# Design review: a nanobody against a Halobellus Amphi-Trp protein

The target is an Amphi-Trp domain-containing protein from Halobellus.

Target sequence: MVAGDNGGADSTPEKDERPDADATSPTRIRSLAVTTTDVVDALEARVRRQRRIVLRVTPPFSGRMRARIHDAGVVDEADTEAGADHDAGHSAASPLSLPPERFVDAPPAYPTVDETEDELRASATTYTRERHQNRHREAVEAWREAVRERLVDSVTIPTETGPHTITVSYLS

Starting nanobody, numbered sequentially along the chain: EVQLVESGGGLVQAGGSLRLSCAASGSISSAKEMGWYRQAPGKQRVVVASIFRSGSTDYSNSVKGRFTISRDNAKNTVYLQMNSLKPEDTAVYYCWLLSSSDAFYWGQGTQVTVSS

Predicted structure:
């Protein structure tokens, strides 16, 4: 058989996991599933309120992983548990926190309430709070659509051994 | 192809401040992301702070409120202002850059030691 064969169970060396490195290393991840909504919501939360909202991947890591929106602004119990696990003799894998900016190419500026008020007051339409709220909602939805149009197909993350590129699949 | 040189590390007492600099050999204006990570003795490297092309920043919980990342595109330099330093901040700090073509670069690191 030509060199493409890893050999059966015996011949699939990738089954041999080193006890701590393979399971704890983000470099095991080849593809990442995430919803478009989670990416857009995370980015919006960061630009609106400056909260540390991320896309979180929970270990153990494997070739196909799922990222979910997570508020990383509080003490992360998974990080605490991983770092505090005395029984392992070394830290267990920490969750991977991915800033949403890595998933979006050059996102447009987020609309401000002052901008949409100024636009409404400059128009021929009489200002009301309800009209301002509606104008702002429309601006935010347009921003969210523009972000969706700029989602990337892969992300490159820094890891302990260098850069690692992950293919991204959107679950929509 | 891009070289990164860190400076500004050293020994400081707890509660003190240091400012790290990372000078790039070429333009940083188009970089998707630049940042700092650190490695304490016997520990894995962890990302400490990132700054994106848009100017948006991200910090780990352990340094948020104490560290500030900034960039000066005219000088091709990224900074990490570290305030209220703690002994657990002792590590080698590495600057890194992700180019617009997804090429990744990092420097040789600068030692920061915080004594109690």
């Amino acid at each position: 058989m030509v060199a493409g064969d890893n050999g059966g169970a015996d011949s699939t060396p990738e089954k041999d996991e080193r006890p701590d490195a393979d399971a704890t290393s983000p470099t095991r991840i080849r593809s990442l599933a995430v919803t478009t909504t989670d990416v857009v919501d995370a980015l919006e939360a960061r630009v609106r309120r400056q909260r540390r909202i991320v896309l979180r991947v929970t270990p153990p890591f494997s070739g196909r992983m799922r990222a979910r929106i997570h508020d990383a602004g509080v003490v992360d119990e998974a990080d605490t548990e991983a770092g505090a696990d005395h029984d392992a003799g070394h830290s267990a894998a920490s969750p991977l926190s991915l800033p949403p900016e890595r998933f979006v190419d050059a996102p447009p500026a987020y609309p401000t309430v002052d901008e949409t008020e100024d636009e409404l007051r400059a128009s021929a339409t009489t200002y009301t709070r309800e009209r301002h709220q509606n104008r702002h909602r429309e601006a935010v939805e347009a921003w969210r659509e523009a972000v969706r149009e700029r989602l990337v197909d892969s992300v490159t993350i820094p890891t302990e051994t260098g850069p690692h590129t992950i293919t991204v699949s959107y679950l929509s | 192809e891009v070289q990164l040189v860190e400076s500004g590390g050293g020994l400081v007492q707890a509660g003190g401040s240091l400012r790290l600099s990372c000078a790039a050999s070429g333009s940083i204006s188009s970089a998707k992301e630049m940042g700092w990570y650190r490695q304490a003795p016997g520990k894995q490297r962890v990302v400490v702070a990132s700054i994106f092309r848009s100017g948006s920043t991200d910090y780990s919980n352990s340094v948020k409120g104490r560290f500030t990342i900034s960039r000066d595109n005219a000088k091709n330099t990224v900074y990490l202002q570290m305030n209220s330093l703690k002994p657990e901040d002792t590590a080698v700090y590495y600057c890194w850059l992700l180019s617009s073509s997804d090429a990744f670069y990092w420097g040789q690191g600068t030692q920061v030691t915080v004594s109690s």

Every structure and outcome here is a computed prediction, and none has been tested by experiment.

## 1. E33D and W96Y

In silico, the binder edits E33D and W96Y should lower affinity for the target. In CDR1, the shorter Asp33 keeps the salt bridge to target Arg102. In CDR3, Trp96 rests against target Pro158, whereas Tyr96 only grazes Arg102. The binder shifts and CDR2 loses some contacts, so the cost may extend beyond the edited sites. The starting design remains the running best.

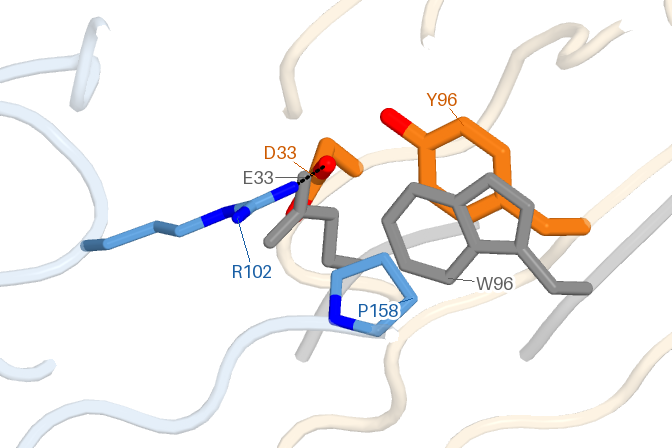
E33D and W96Y near target Arg102 and Pro158, with old side chains gray, new ones orange and target residues blue. Only one of the repeated predictions is pictured each time, with dashes for its possible hydrogen bonds; the text goes by what most predictions agree on, which may be fewer bonds.

## 2. S54N

The S54N variant's predicted binding to the target outperforms the running best. Ser54 in CDR2 has no steady partner, while the longer Asn54 just reaches target Leu43, Val47 and Glu101. The pose adjusts, and binder Asn61 loses its hydrogen bond to the backbone of target Ala72. The amide's extra reach may help, though such light contacts explain little. S54N is carried forward.

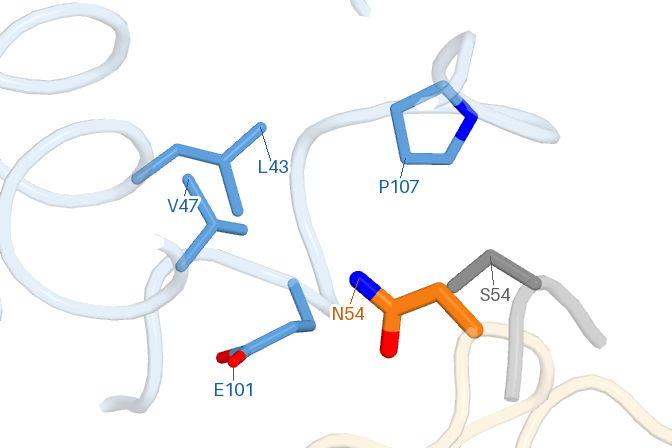
S54N with target Leu43, Val47, Glu101 and Pro107.

## 3. E33Y, R53L and W96M

With E33Y, R53L and W96M in place, the target is predicted to be engaged far worse than by the running best. The binder adopts a different pose. Tyr33 gives up the salt bridge to target Arg102 and lies against Thr156 and Pro163. Met96 meets target Pro163 instead of Pro158, and Leu53 in CDR2 loses arginine's faint contact with target Ala106. Losing a polar partner for Arg102 may contribute, but the edits cannot be separated. None is kept.

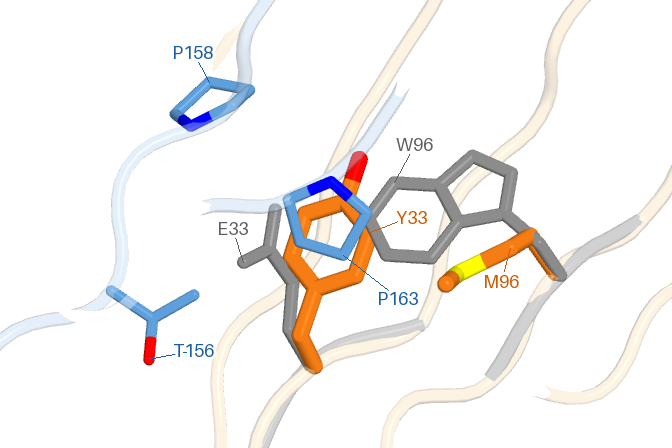
E33Y and W96M with target Thr156, Pro158 and Pro163, the old binder laid onto the new pose.

## 4. N54S, T57A and L98T

When it comes to N54S, T57A and L98T, predicted binding gets much worse. Ser54 retains only a light touch on target Glu101. Ala57 in CDR2 loses a backbone hydrogen bond to target Arg46, and Thr98 in CDR3 loses leucine's contact with target Thr156. Undoing S54N probably accounts for part of the drop, and the other smaller side chains may loosen the fit further. All three are discarded.

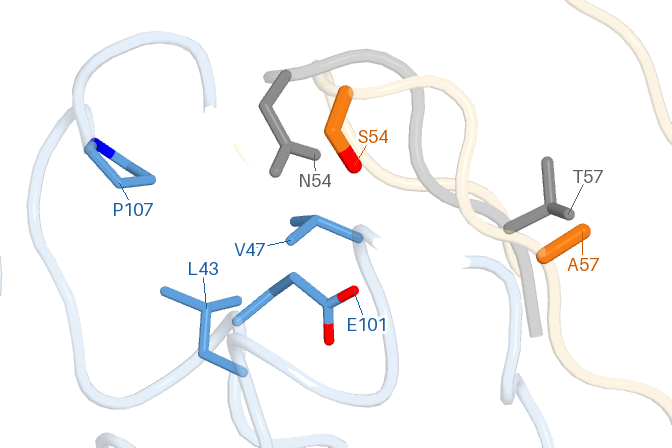
N54S and T57A with target Leu43, Val47, Glu101 and Pro107.

## 5. E33D, D58N and L98V

The E33D, D58N and L98V mutant is expected to bind far less avidly than the running best. Asp33 still pairs with target Arg102, and Val98 still meets target Thr156. The larger change is in CDR2, where Asp58 forms salt bridges with target Arg46 and Arg52. Neutral Asn58 loses both and merely brushes Arg102 as the binder moves. The missing charge is the likeliest cause, although it is not isolated. The running best stands.

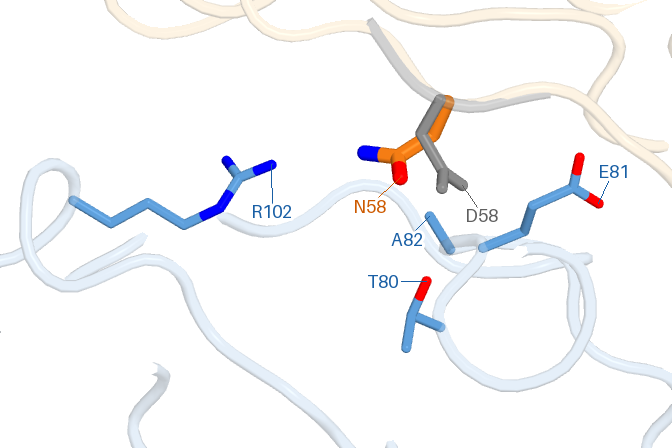
D58N with target Thr80, Glu81, Ala82 and Arg102, the old binder laid onto the new pose.

## 6. E33D, T57D and D58Y

In silico, E33D, T57D and D58Y should sharply lower affinity for the target. The variant cannot be placed reliably, so its contacts are unknown. Tyr58 removes the carboxylate that pairs with target Arg46 and Arg52, and an acid at neighboring binder position 57 apparently does not compensate in this combination. The edits are dropped.

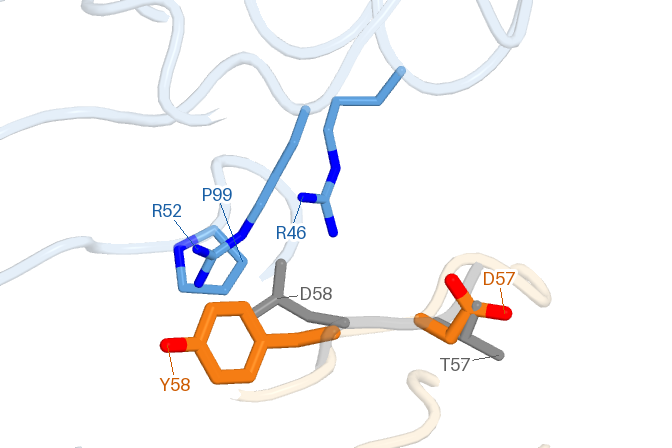
D58Y and T57D with target Arg46, Arg52 and Pro99, the variant laid onto the earlier design's pose.

## 7. E33Q and R53S

The E33Q and R53S variant outperforms the running best in predicted binding. Gln33 replaces the salt bridge to target Arg102 with a hydrogen bond. Arg53 skims target Ala106, while Ser53 skims Pro107. As the pose shifts, binder Asn54 settles against Pro107, Asp58 lies against target Arg52, and Asn61 regains its bond to target Ala72, although other contacts lapse. Removing a bulky, positive side chain may let CDR2 seat better. Both edits are carried forward.

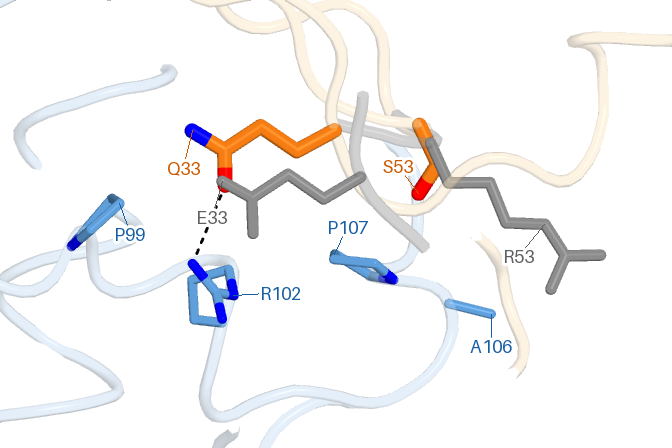
E33Q and R53S with target Pro99, Arg102, Ala106 and Pro107.

## 8. T57Y and D102N

With T57Y and D102N in place, modelled engagement of the target is worse than with the running best. Thr57 now only brushes target Arg46, and the large Tyr57 ring adds just a glancing contact with Gln50. In CDR3, binder Asp102 sits against target Thr156, a contact that fades with Asn102. Either edit could be responsible, and neither is kept.

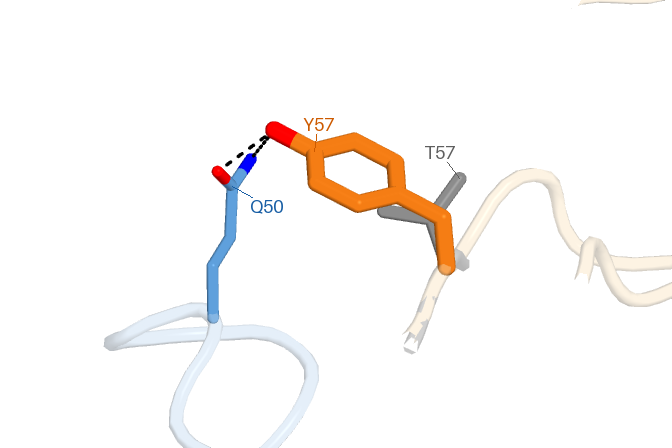
T57Y with target Gln50.

## 9. N54Y and Y59F

Now, when it comes to N54Y and Y59F, computed binding gets far worse, and no dependable pose emerges. Binder Asn54 lies against target Pro107, where a tyrosine may be too bulky. Binder Tyr59 bonds to target Arg52 through its backbone, which phenylalanine could also do. That points tentatively to position 54. The running best is unchanged.

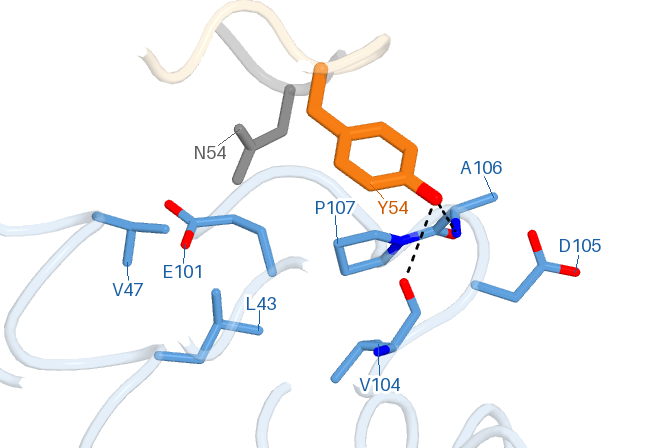
N54Y with target residues including Leu43, Val47, Glu101 and Pro107.

## 10. D58E

The D58E mutant is predicted to bind far less avidly than the running best. Asp58 nestles against target Arg46 and Arg52 and forms salt bridges with both, but the Glu58 variant has no trustworthy placement. Since the charge is preserved, the extra methylene seems poorly accommodated in this particular design, though there are no contacts to show why. Asp58 stays.

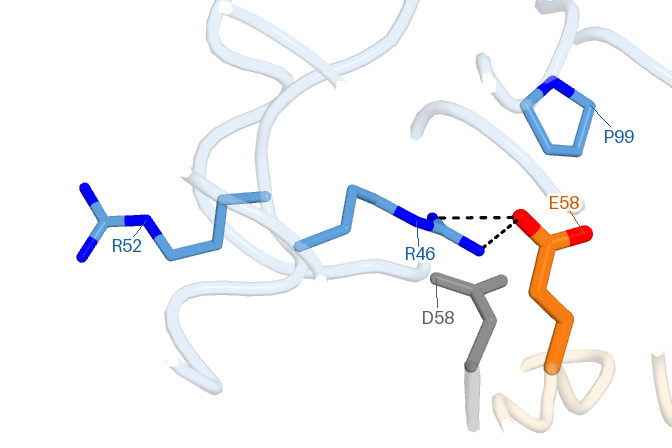
D58E with target Arg46, Arg52 and Pro99.

## 11. Q33E, T57Y and D102N

In silico, Q33E, T57Y and D102N should greatly lower affinity for the target. Glu33 restores the salt bridge to target Arg102, but Tyr57 finds no stable partner and binder Asn102 hardly reaches target Thr156. Binder Asp58 also loses its packing against target Arg46. The salt bridge evidently does not rescue the pair of edits from variant 8, and all three are set aside.

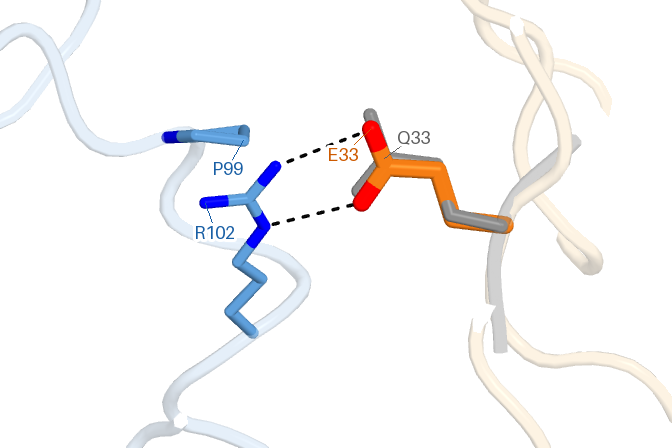
Q33E with target Pro99 and Arg102.

## 12. Q33E

The Q33E variant's predicted binding roughly parallels the running best. The hydrogen bond to target Arg102 becomes a salt bridge again. Framework Tyr37 and Val47 gain contact with target Pro158, while binder Asp58, Leu98 and Asp102 lose some packing. Amide and acid seem about equally suitable here, which suggests that R53S drives the gain in variant 7. The running best keeps Gln33.

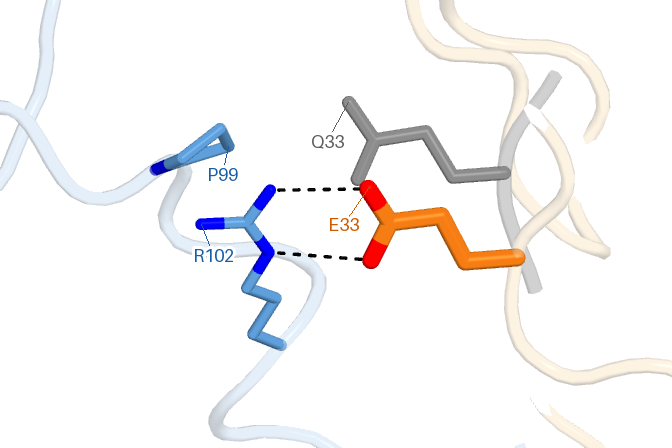
Q33E beside target Pro99 and Arg102.

## 13. T57Y and F104L

With T57Y and F104L in place, the target is expected to be engaged far worse than by the running best. Phe104 in CDR3 covers target Thr156, Ile157, Pro158 and Pro163. The variant binds in a different pose, where Leu104 reaches only Pro163 and Tyr57 has no lasting contact. T57Y also appears in variants 8 and 11, which makes it suspect, but it is not isolated. Neither edit is retained.

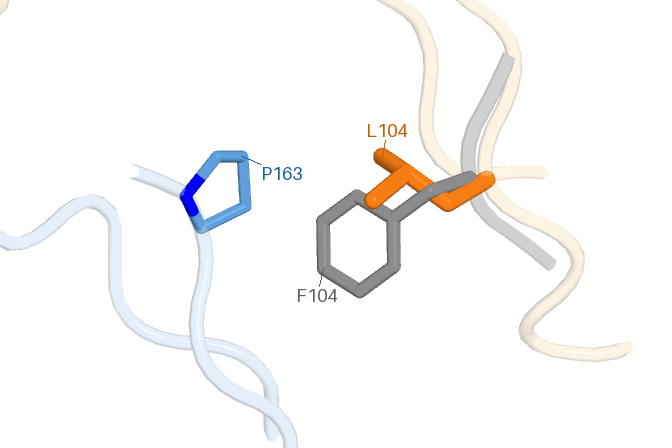
F104L with target Pro163, the old binder laid onto the new pose.

## 14. Y59R and L98I

For Y59R and L98I, predicted binding gets much worse. Arg59 loses the backbone hydrogen bond to target Arg52 and brings a positive charge toward that arginine. Leu98, which lies against target Arg102 in the running best, becomes a beta-branched isoleucine that scarcely meets it. Charge repulsion and altered shape are both plausible causes. The edits are dropped.

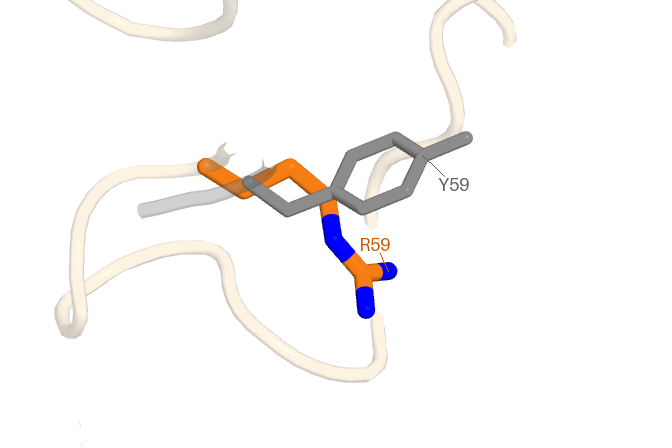
Y59R, with no target residue close enough to be drawn.

## 15. Q33E, W96V and F104L

The Q33E, W96V and F104L mutant is predicted to bind more avidly than the running best. Glu33 forms the salt bridge to target Arg102. Trp96 has no steady contact at this stage, whereas Val96 lightly touches target Pro158. Leu104 keeps target Pro158 and Pro163, trading Thr156 and Ile157 for Gly162. Binder Leu98 moves from Arg102 back to Thr156, and framework Arg45 gains a salt bridge with target Glu160.

Smaller aliphatic side chains may let this face of the binder settle onto the target's strands. Q33E alone changes little, so W96V and F104L probably matter, though their shares are unknown. All three are carried forward.

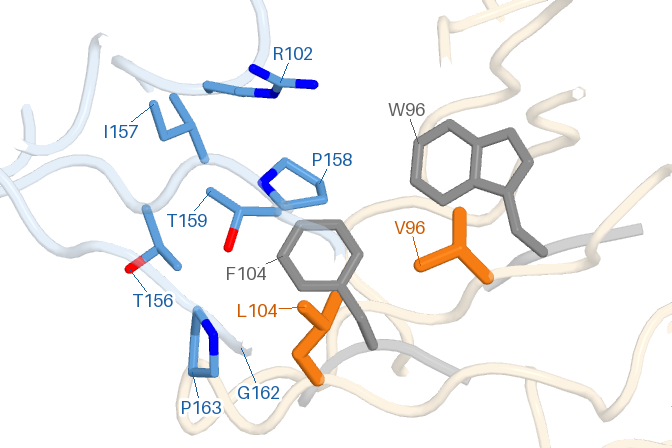
F104L and W96V with target residues including Arg102, Thr156, Pro158, Gly162 and Pro163.

## 16. S56D, Y59F and L104Q

In silico, S56D, Y59F and L104Q should markedly lower affinity for the target. Ser56 in CDR2 hydrogen-bonds to target Glu101, whereas Asp56 puts a negative charge beside that acid. Phe59 preserves the backbone bond to target Arg52. Gln104 keeps leucine's contacts and adds a hydrogen bond to the backbone of target Thr159. Repulsion at Glu101 is the most evident explanation, though burying a polar glutamine against prolines may also cost. None is kept.

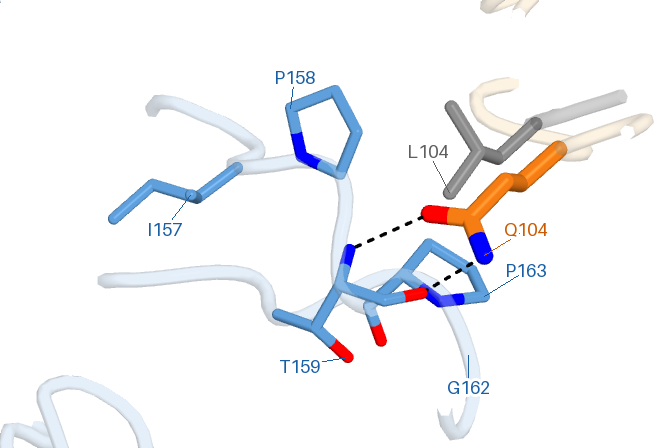
L104Q with target Ile157, Pro158, Thr159, Gly162 and Pro163.

## 17. D58E

The D58E variant's computed binding is about level with the running best. Glu58 reproduces aspartate's packing and salt bridges with target Arg46 and Arg52. The same edit fares very poorly in variant 10, so tolerance for the longer acid appears to depend on the rest of the binder. Asp58 is retained.

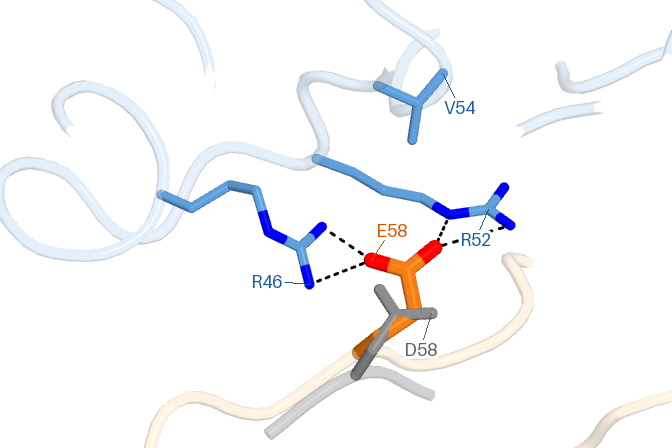
D58E with target Arg46, Arg52 and Val54.

## 18. D58E and L98F

With D58E and L98F in place, the target is predicted to be engaged far worse than by the running best. Glu58 holds its salt bridges, but Phe98 leaves target Thr156 for Arg102 and Pro158. The binder shifts, breaking the Arg45 salt bridge to target Glu160, the Leu104 contact with target Gly162 and the Trp106 bond to target Thr159. Since D58E alone is neutral, the bulky ring probably does the damage. Neither edit is kept.

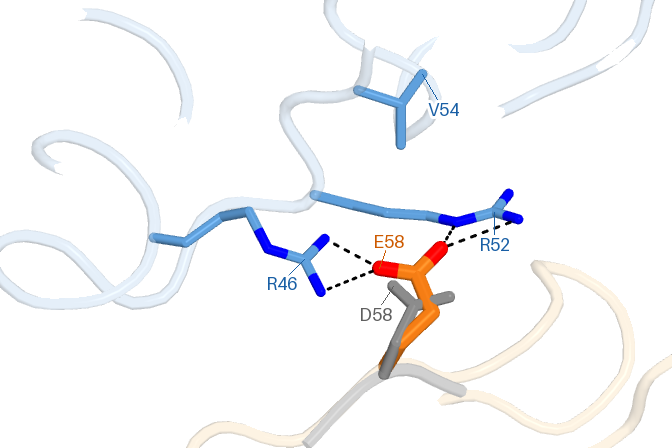
D58E beside target Arg46, Arg52 and Val54.

## What the target wants from a binder

The overall best is variant 15, which differs from the start by R53S, S54N, W96V and F104L. Its predicted binding is far better than the starting design's, and its interface is modelled with confidence.

Final sequence: EVQLVESGGGLVQAGGSLRLSCAASGSISSAKEMGWYRQAPGKQRVVVASIFSNGSTDYSNSVKGRFTISRDNAKNTVYLQMNSLKPEDTAVYYCVLLSSSDALYWGQGTQVTVSS

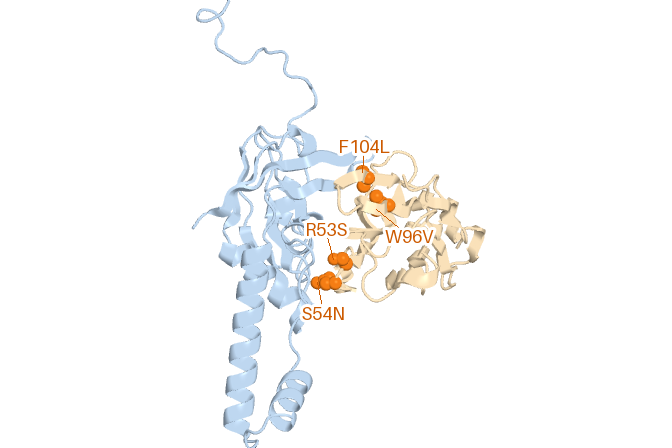
The final complex, with the target pale blue, the binder pale orange and side chains that differ from the start as orange spheres.

The predictions favor polar partners for the target's charged residues. Binder position 58 wants an acid for target Arg46 and Arg52, with aspartate the safer choice. Position 33 suits glutamate or glutamine opposite target Arg102, and neutral Ser56 suits target Glu101. Elsewhere in CDR2, the favored design has a small Ser53, Asn54 against target Pro107, Phe52 over target Pro99 and Glu101, and the Tyr59 backbone bonded to target Arg52.

Along the target's stretch from Thr156 to Pro163, the predictions favor modest aliphatic side chains in combination: Val96, Leu98 and Leu104. Binder Asp102 bonds to target Thr156, while framework Tyr37, Trp106 and Arg45 engage target Pro158, Thr159 and Glu160, respectively.

The predictions argue against removing the charge at binder position 58, placing an acid at 56 or arginine at 59, and adding aromatic bulk at 33, 54, 57 or 98. These cautions come from combined edits, so they remain inferences. D58E and F104L each fare differently in different company, so even a conservative edit needs reassessing whenever the rest of the binder changes.